# Design review: a minibinder against a winged helix DNA-binding domain-containing protein

Target sequence: MSTPSGFDELIHPATRLSVVALLAAAEWADFPFLRDSLSLSDSALSKQLSTLEEAGYLEIRKEGGGRKRRTKVRLTSLGRTAFEGHVAALRAIVEGAGPTAAPAATGPEAAAATASDTQQRPHHAKAGR

Starting binder sequence: LKKLIKEMEFMGRLSKRFLKILFSDKEPESYKKGSKEARELIKEAFKLHMELSYIELMKLLRQ

Predicted structure:
């Protein structure tokens, strides 16, 4: 099964999607809030955040000192854009494969497919060919 | 098959808890809420992910 443009393999796993989504709804969040909201262990959340940070999707700031140290997390502009693109790709898959297979071909889908041909970053192209 | 179902159950629990936090009246000191539009996009993201998972499940069963 081919994936549409914008589908992001880094964001798609359920846990990472949940982290990114929570941050997309926020200006910032502390590490404990994310951990408790997502019901993850410290190590599991740290792993998810590191993966996303290395991709440039979020930034982590340690603020304060000593006993008042806080770890704040927020999406970067790149991460926010990647999340929005991934949601659009999911929408395209759901609409193309769902119970509306025939009517989905009569609309502007042809224009969207044409727009996909003008991709600027071949790195996005796909992995599943 | 079982892996996909487990992922769907996890997402269902998380989205329900998460939406309750996002739309509660309280604003915790450890989380600064964004706009209502951003919060609505997240409801759609979780919904779409669940629907995709369901479509994948149905394809596997149809084979």
């Amino acid at each position: 099964m081919s994936t549409p443009s914008g589908f992001d393999e880094l964001i798609h796993p359920a846990t990472r999607l949940s982290v990114v989504a929570l941050l997309a709804a926020a200006e910032w969040a502390d590490f404990p809030f994310l951990r408790d909201s997502l019901s993850l262990s410290d190590s599991a959340l740290s792993k998810q955040l590191s993966t996303l940070e290395e991709a440039g999707y979020l930034e982590i700031r340690k603020e304060g000192g000593g006993r008042k140290r806080r770890t704040k997390v927020r999406l970067t502009s790149l991460g926010r854009t990647a999340f929005e693109g991934h949601v659009a790709a999911l929408r395209a898959i759901v609409e193309g494969a769902g119970p509306t297979a025939a009517p989905a071909a009569t609309g502007p889908e042809a224009a969207a497919a044409t727009a996909s041909d003008t991709q600027q970053r071949p790195h996005h192209a796909k992995a599943g060919r | 098959l079982k892996k996909l179902i487990k992922e769907m159950e996890f997402m269902g629990r998380l989205s329900k808890r998460f939406l309750k936090i996002l739309f509660s009246d309280k604003e915790p000191e450890s989380y600064k809420k964004g706009s209502k539009e951003a919060r609505e996009l997240i409801k759609e993201a979780f919904k779409l992910h669940m629907e995709l998972s369901y479509i994948e499940l149905m394809k596997l069963l149809r084979q």

The target was a winged helix DNA-binding domain-containing protein. Its site combined a largely nonpolar helical face from Ala14 to Ala25, a strand from Glu27 to Asp30, a short helix bearing Phe33 and Leu38, and another helical face from Phe83 to Val94.

The 63-residue binder met this site with two helices and an intervening strand. Its first helix ran past target Ala14, Leu22 and Leu38, its strand paired with the target's strand, and its second helix lay between the two helical faces. Below, target residues are always marked as such, and all others belong to the binder. All structures and binding changes were computed, not measured in the lab.

## Round 1: Ile42→Val

Binding to the target after Ile42→Val was predicted to improve greatly. Ile42, in the second helix, had rested against target Ala21, Ala24 and Ala25. Valine, one carbon smaller, kept all three and added target Phe83, while Leu14 gained target Ser18 and both Pro28 and Leu52 lost contacts. The smaller branched side chain may have let the helix settle more closely against this alanine-rich surface. Val42 entered the working design.

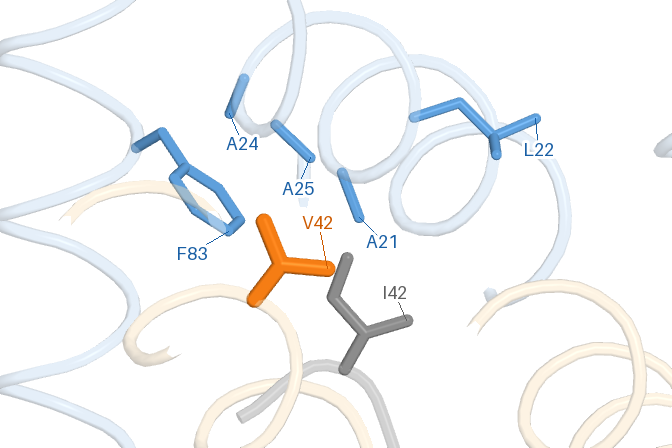
Ile42→Val, with the old side chain in gray, the new one in orange, and target Ala21, Leu22, Ala24, Ala25 and Phe83 in blue. Here and below, any dashes link polar atoms that lie close in one sampled model; the text counts only contacts that most of the models share.

## Round 2: Lys33→Ala

The Lys33→Ala mutant was classed as affinity-reducing in the prediction. Lys33, in the strand, only grazed target Ala25, Ala26 and Glu27, and alanine did the same, so the contacts did not explain the loss. Weaker long-range attraction to target Glu27, or alanine's low preference for strands, could have contributed. Lysine was kept.

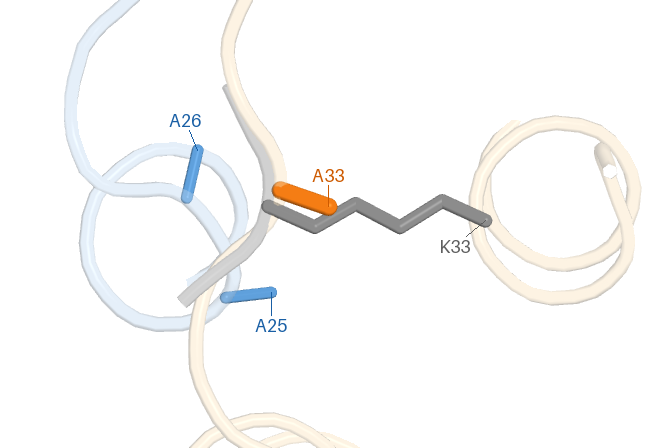
Lys33→Ala beside target Ala25 and Ala26.

## Round 3: Phe10→Asn

Consider Phe10→Asn. Relative to the working design, predicted affinity was neither raised nor lowered. The ring, on the first helix, had brushed target Ser18 and Leu38, whereas asparagine made no lasting contact. Elsewhere, Leu14 lost target Ser18, and His49 lost target Ala14 and traded its hydrogen bond to target His12 for packing. The ring apparently contributed little, and the substitution was not carried forward.

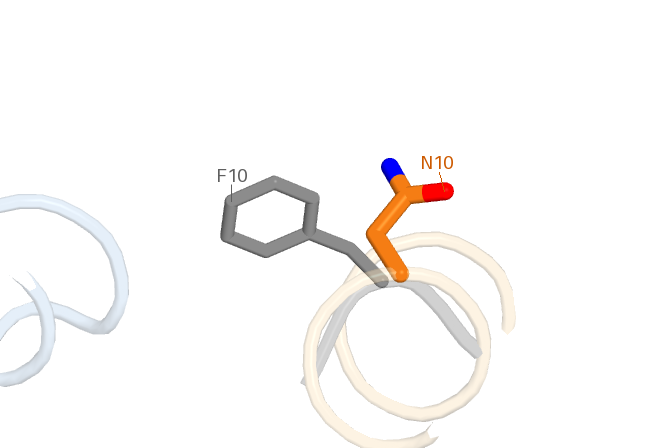
Phe10→Asn, with the old binder laid onto the new pose and no target residue near enough to draw.

## Round 4: Glu7→Met/Phe18→Met

Predicted binding after Glu7→Met/Phe18→Met was essentially unchanged. In the first helix, Met7 leaned on target Ala14, which glutamate had only skimmed. Met18 kept phenylalanine's contact with target Leu22 but not with target Ala25, and His49 lost target Ala14. Both methionines may have been tolerated, or a gain may have offset a loss. Neither was retained.

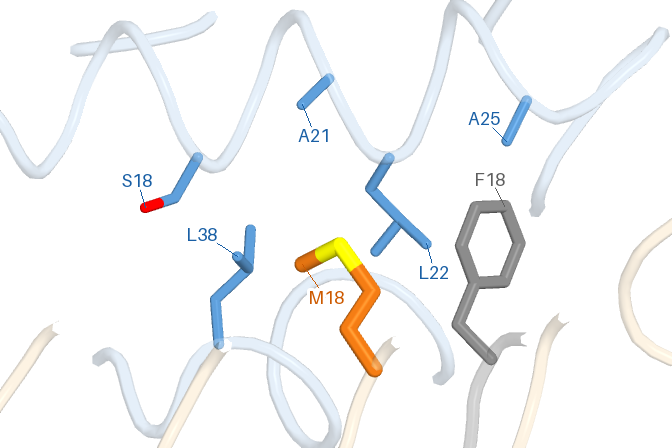
Phe18→Met among target Ser18, Ala21, Leu22, Ala25 and Leu38.

## Round 5: Glu51→Arg

The Glu51→Arg mutant was predicted to be affinity-neutral. Late in the second helix, both side chains lay against target Val94. Pro28 regained target Phe33, while His49 lost its hydrogen bond to target His12. Since reversing the charge made little difference, the target valine probably needed only the hydrocarbon stem that both residues offer. Glu51 stayed.

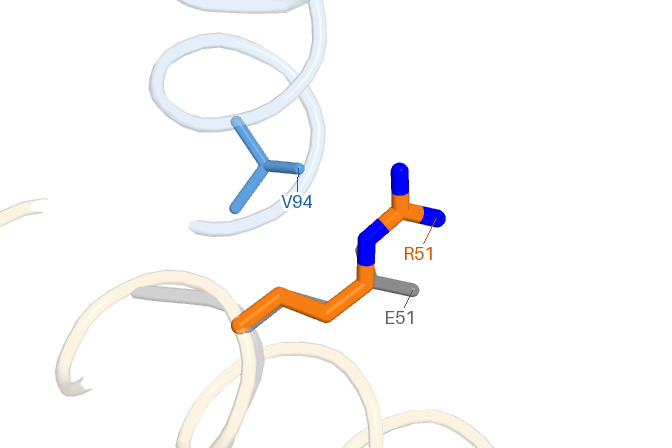
Glu51→Arg next to target Val94.

## Round 6: Met11→Asp

With Met11→Asp, modelled affinity fell below that of the working design. Met11 had reached from the first helix to cover target Ala14, which the shorter aspartate hardly touched. The likely cost was lost nonpolar packing, together with a charge placed where it would shed water without finding a partner. Methionine was kept.

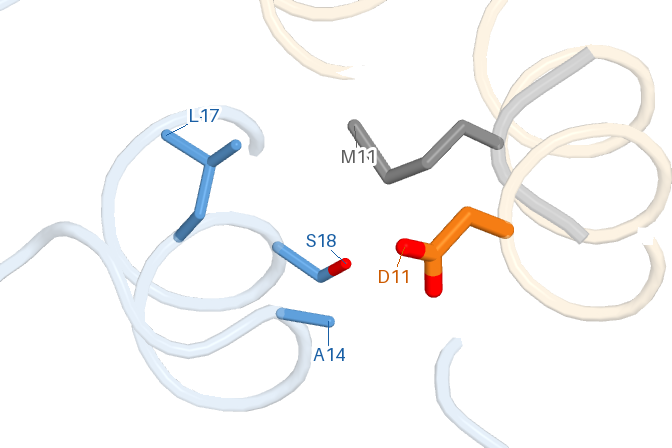
Met11→Asp near target Ala14, Leu17 and Ser18.

## Round 7: Leu41→Met/Phe46→Thr

Binding after Leu41→Met/Phe46→Thr was predicted to weaken. In the second helix, Met41 preserved leucine's contacts with target Phe83, Glu84 and Val87. Thr46 lost the ring's hold on target Ala21, although Leu52 regained target Ile93. Replacing a large aromatic group with a small polar one seemed the likelier cause, but neither substitution was tested alone. Both were dropped.

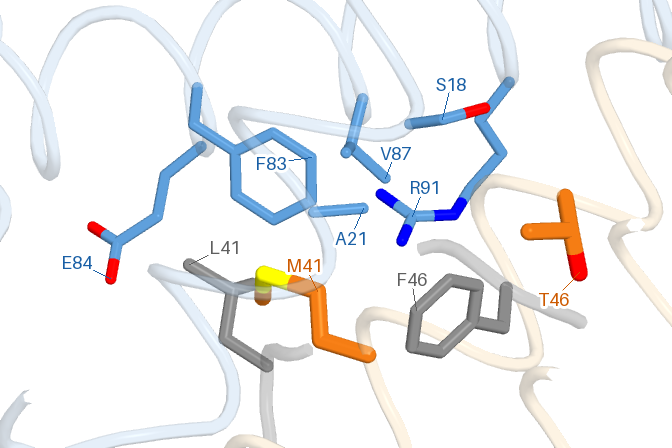
Leu41→Met/Phe46→Thr with target Ser18, Ala21, Phe83, Glu84, Val87 and Arg91.

## Round 8: Met11→Leu

The prediction classed Met11→Leu as affinity-neutral. Leucine contacted target Leu17 in place of target Ala14, and His49 shifted its packing from target Ala14 to target His12. Set beside the aspartate result, this suggested that nonpolar bulk mattered more at position 11 than exact shape. The working design kept Met11.

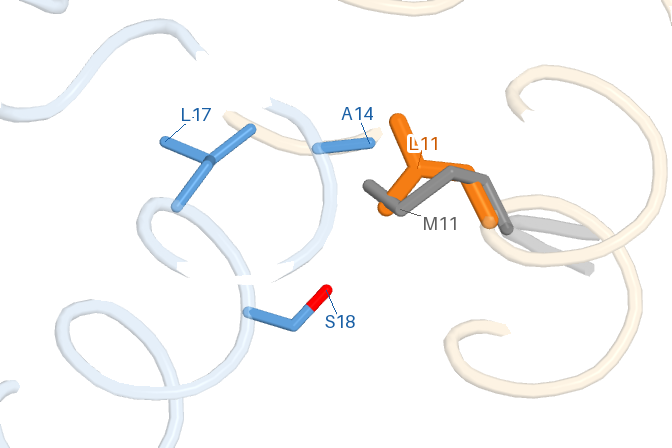
Met11→Leu near target Ala14, Leu17 and Ser18.

## Round 9: His49→Trp

Consider His49→Trp. Relative to the working design, predicted affinity was raised by a wide margin. Like histidine, tryptophan on the second helix hydrogen-bonded to the backbone of target His12 and lay against target Ala14 and Leu17. Farther off, Phe18 and Pro28 gained target Phe33 as Ile21 lost it. The indole probably filled the same site more completely while still offering a ring NH to the target backbone. Trp49 was carried forward.

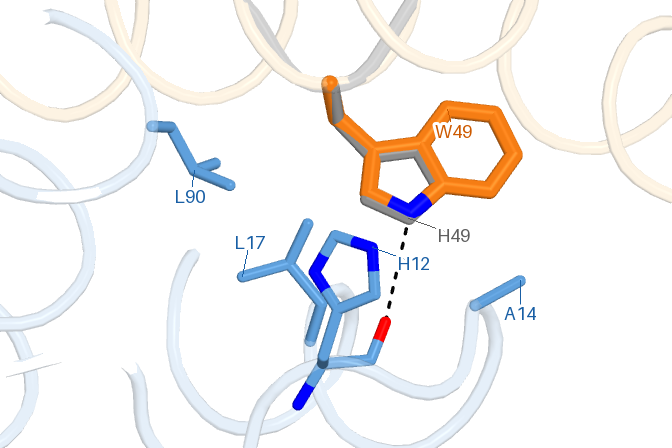
His49→Trp among target His12, Ala14, Leu17 and Leu90, with the old binder laid onto the new pose.

## Round 10: Glu7→Lys

Computed binding after Glu7→Lys was reduced. Glu7 had by now settled against target Ala14, but lysine found no stable partner and the binder shifted on the target. Phe18 lost target Phe33, while new hydrogen bonds joined Arg17 to target Ser39 and the Glu29 backbone to target Arg70. Methionine had been tolerated here as part of a pair, so the positive charge may have been the problem, more than the missing acid. Glu7 stayed.

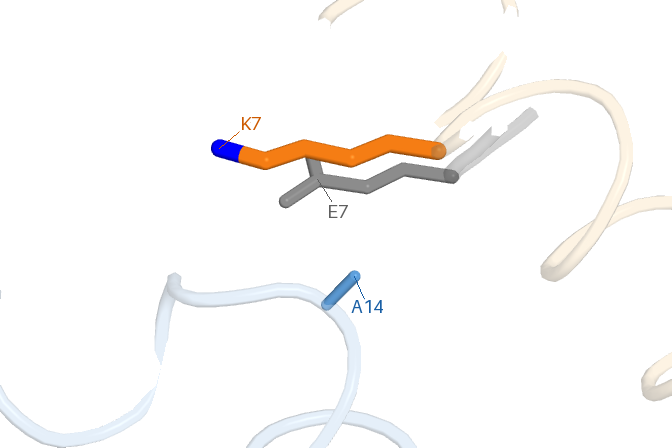
Glu7→Lys beside target Ala14.

## Round 11: Lys47→Thr/Leu48→Phe

The Lys47→Thr/Leu48→Phe mutant was modelled as affinity-neutral. Neither residue at position 47 engaged the target consistently. Next to it on the second helix, Phe48 kept leucine's contacts with target Leu90, Arg91 and Val94 and added target Val87. Leucine apparently covered this patch well enough already, and neither substitution was kept.

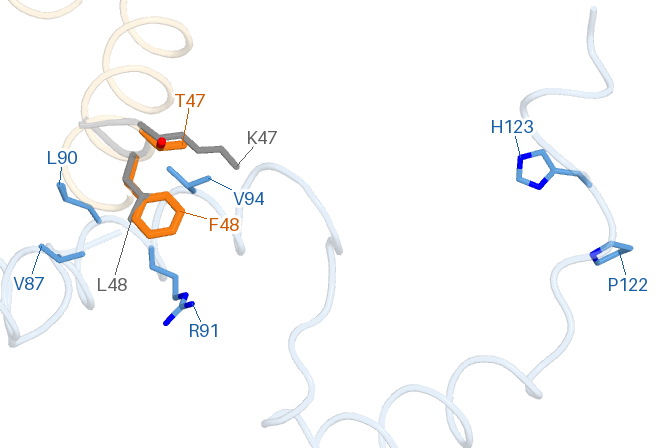
Lys47→Thr/Leu48→Phe with target Val87, Leu90, Arg91 and Val94.

## Round 12: Gly34→Leu

Gly34→Leu lowered predicted affinity relative to the working design. This loop residue kept its backbone hydrogen bond to target Ala25, and the new side chain met target Ala25, Ala26 and Glu27. However, Phe18 and Arg39 both lost target Ala25, and Phe18 also lost target Phe33. Leucine may have crowded the junction or strained a turn that glycine adopts easily. Glycine was retained.

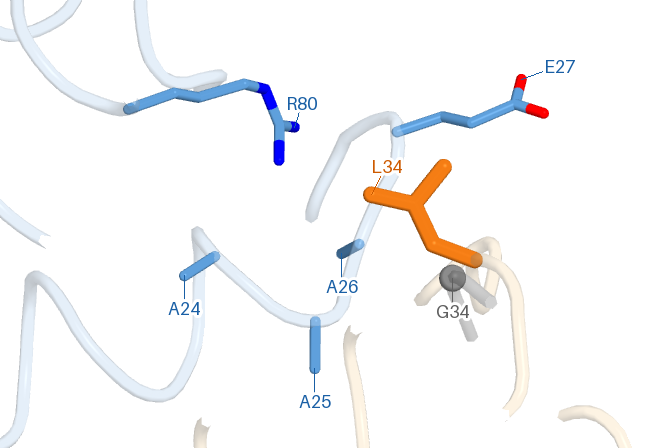
Gly34→Leu beside target Ala24, Ala25, Ala26, Glu27 and Arg80.

## Round 13: Lys32→Arg/Lys43→His

Binding after Lys32→Arg/Lys43→His was predicted to decline. In the strand, Arg32 maintained the backbone pairing and packing with target Glu27 and Trp28, and added a salt bridge to that glutamate. Position 43, on the second helix, had no persistent contact either way. Meanwhile, Tyr31 lost its packing against target Leu22, and Phe18 lost target Phe33. These losses may have outweighed the salt bridge, though neither substitution could be singled out. Both lysines stayed.

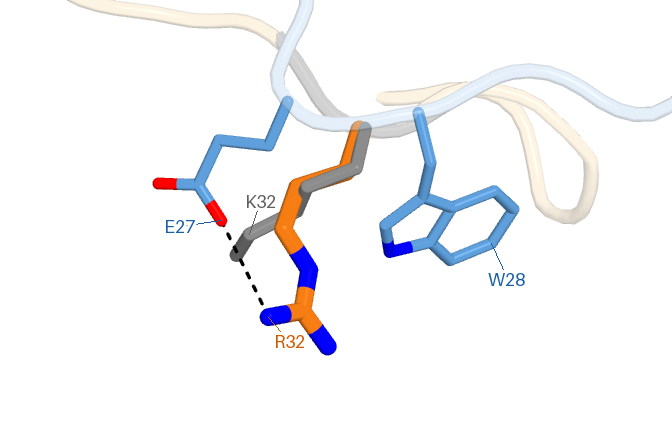
Lys32→Arg alongside target Glu27 and Trp28.

## Round 14: Phe18→Ile/Ser30→Gly

The Phe18→Ile/Ser30→Gly mutant was predicted to be affinity-enhancing. Ile18 kept target Leu22 and exchanged target Ala25 and Phe33 for target Ser18. Just before the strand, Gly30 preserved the backbone hydrogen bond with target Asp30 but gave up serine's packing against target Asp30 and Phe33.

Along the first helix, Phe10 gained target Ala14, Ile21 regained target Phe33, and Arg17 hydrogen-bonded to target Ser39. Val42 lost target Ala24. The pattern suggested a better-seated first helix, but the credit could not be divided between the substitutions. Both joined the working design.

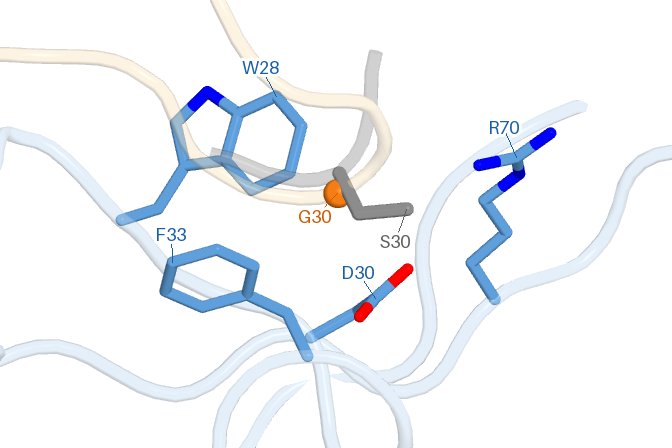
Ser30→Gly near target Trp28, Asp30, Phe33 and Arg70.

## Round 15: Pro28→Tyr

Consider Pro28→Tyr. Against the working design, expected affinity was about the same. Both proline and tyrosine touched target Phe33 from the loop before the strand, and no other contacts changed. The larger ring seemingly found nothing more to bury, and Pro28 remained.

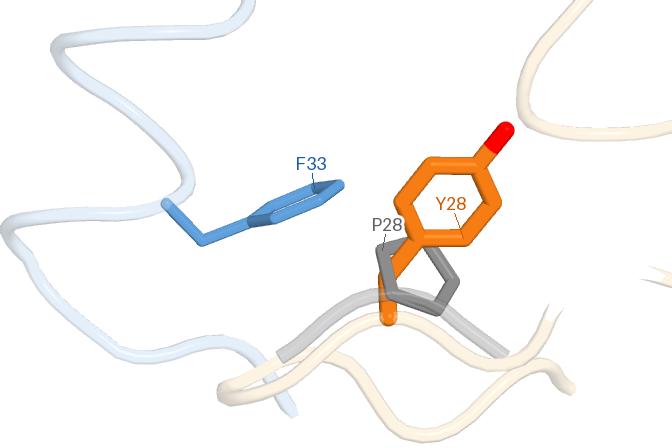
Pro28→Tyr beside target Phe33, with the old binder laid onto the new pose.

## Round 16: Leu41→Asn

Modelled binding after Leu41→Asn was effectively unchanged. Leucine had sat against target Phe83, Glu84 and Val87, all of which asparagine only brushed. These contacts therefore seemed dispensable, which also supported the suspicion that position 46 had caused the loss in round 7. The working design kept Leu41.

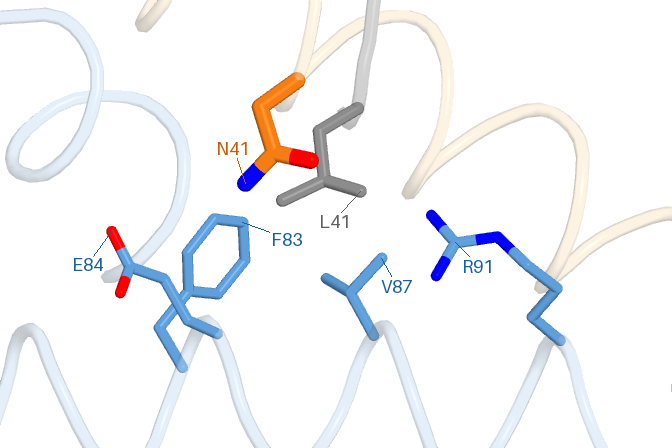
Leu41→Asn facing target Phe83, Glu84, Val87 and Arg91.

## Round 17: Phe10→Ile

The prediction classed Phe10→Ile as affinity-enhancing. Both side chains contacted target Ala14, while Glu7 lost its packing there and Phe46 lost target Ser18, so the contacts offered no clear explanation. A compact aliphatic group may have fitted beside the small target alanine more comfortably than the ring, while supplying nonpolar surface that asparagine had lacked in round 3. Ile10 was carried forward.

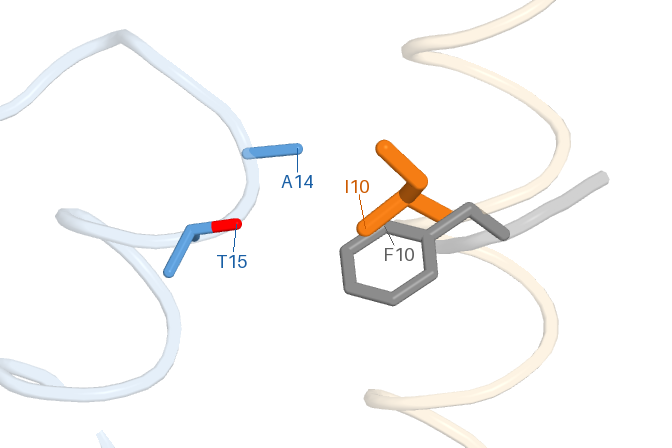
Phe10→Ile next to target Ala14 and Thr15.

## Round 18: Tyr31→Met/Lys59→Arg

Tyr31→Met/Lys59→Arg neither raised nor lowered predicted affinity relative to the working design. In the strand, Met31 still touched target Ala26, Ala29 and Phe33, but lost tyrosine's packing and hydrogen bond with target Leu22. Position 59, near the end of the second helix, held no regular contact before or after. Elsewhere, Ile18 lost target Leu22, Phe46 regained target Ser18, and Ile21 replaced Arg17 against target Ser37. Nonpolar filling at position 31 may have mattered more than the hydroxyl. Neither substitution was retained.

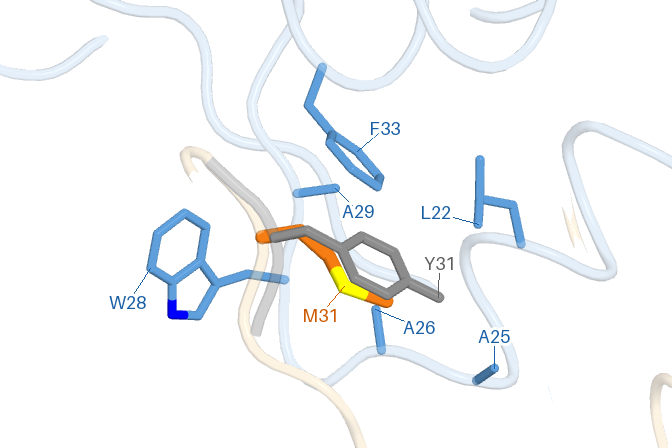
Tyr31→Met among target Leu22, Ala25, Ala26, Trp28, Ala29 and Phe33.

## Round 19: Ile21→Arg

Binding after Ile21→Arg was predicted to be weaker. From the first helix, arginine kept isoleucine's contact with target Phe33 and added packing and a hydrogen bond with target Ser37. Tyr31, however, lost its hydrogen bond to the backbone of target Leu22. That bond had seemed expendable in round 18, so placing a flexible, charged group beside the target's aromatic ring was the more plausible cost. Ile21 stayed.

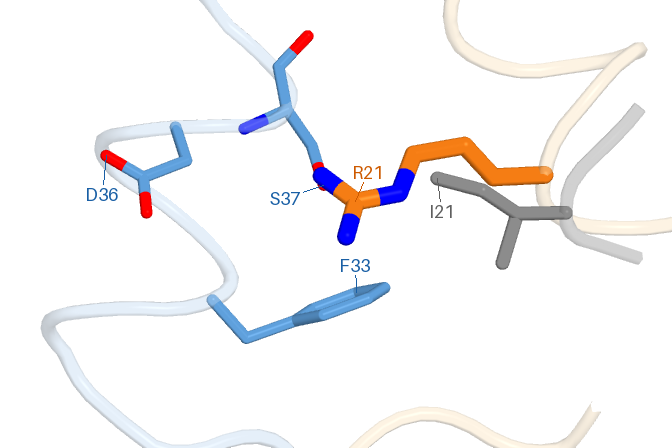
Ile21→Arg near target Phe33, Asp36 and Ser37.

## The resulting design

The best design was that of round 17, carrying Phe10→Ile/Phe18→Ile/Ser30→Gly/Ile42→Val/His49→Trp. It was predicted to bind far better than the starting binder, and its interface was modelled with confidence.

Final binder sequence: LKKLIKEMEIMGRLSKRILKILFSDKEPEGYKKGSKEARELVKEAFKLWMELSYIELMKLLRQ

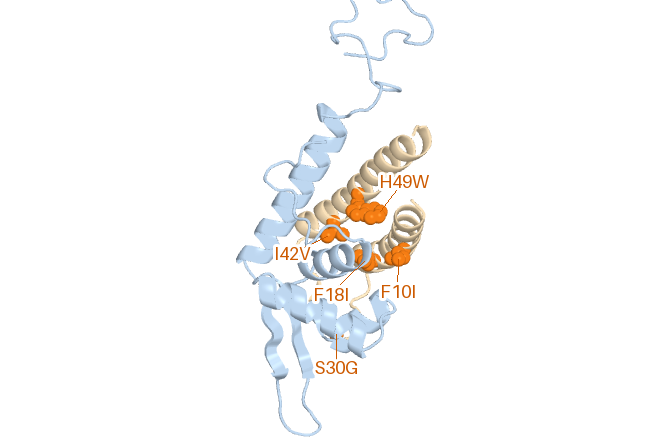
The whole final complex, with the target in pale blue, the binder in pale orange, and side chains that differ from the start as orange spheres.

## What this target wants from a binder

The predictions favored closely fitted nonpolar side chains along the target helix from Ala14 to Ala25. The largest gains came from the binder's second helix: a small branched valine at position 42, against target Ala21 and Phe83, and tryptophan at position 49, combining a broad ring with a hydrogen bond to the backbone of target His12. Phe46 also appeared worth keeping, although it was changed only in a pair.

On the first helix, they favored isoleucine at position 10, methionine or leucine at 11, and isoleucine over arginine at 21. Ile18 and Gly30 were favored together. Backbone hydrogen bonds from positions 30, 32 and 34 tied the binder to the target's strand and adjoining helix end, with tyrosine or methionine suitable at 31, lysine preferred to alanine at 33, and glycine preferred to leucine at 34. Positions 28, 41, 47, 48, 51 and 59 each accepted a substitution with little predicted effect.

The predictions argued against introducing charge beside nonpolar target surface, as with Lys7, Asp11 and Arg21, against bulk at position 34, and against the Arg32/His43 pair. An added salt bridge or hydrogen bond did not by itself signal stronger predicted binding, which seemed to depend more on matching side-chain size and shape to the target.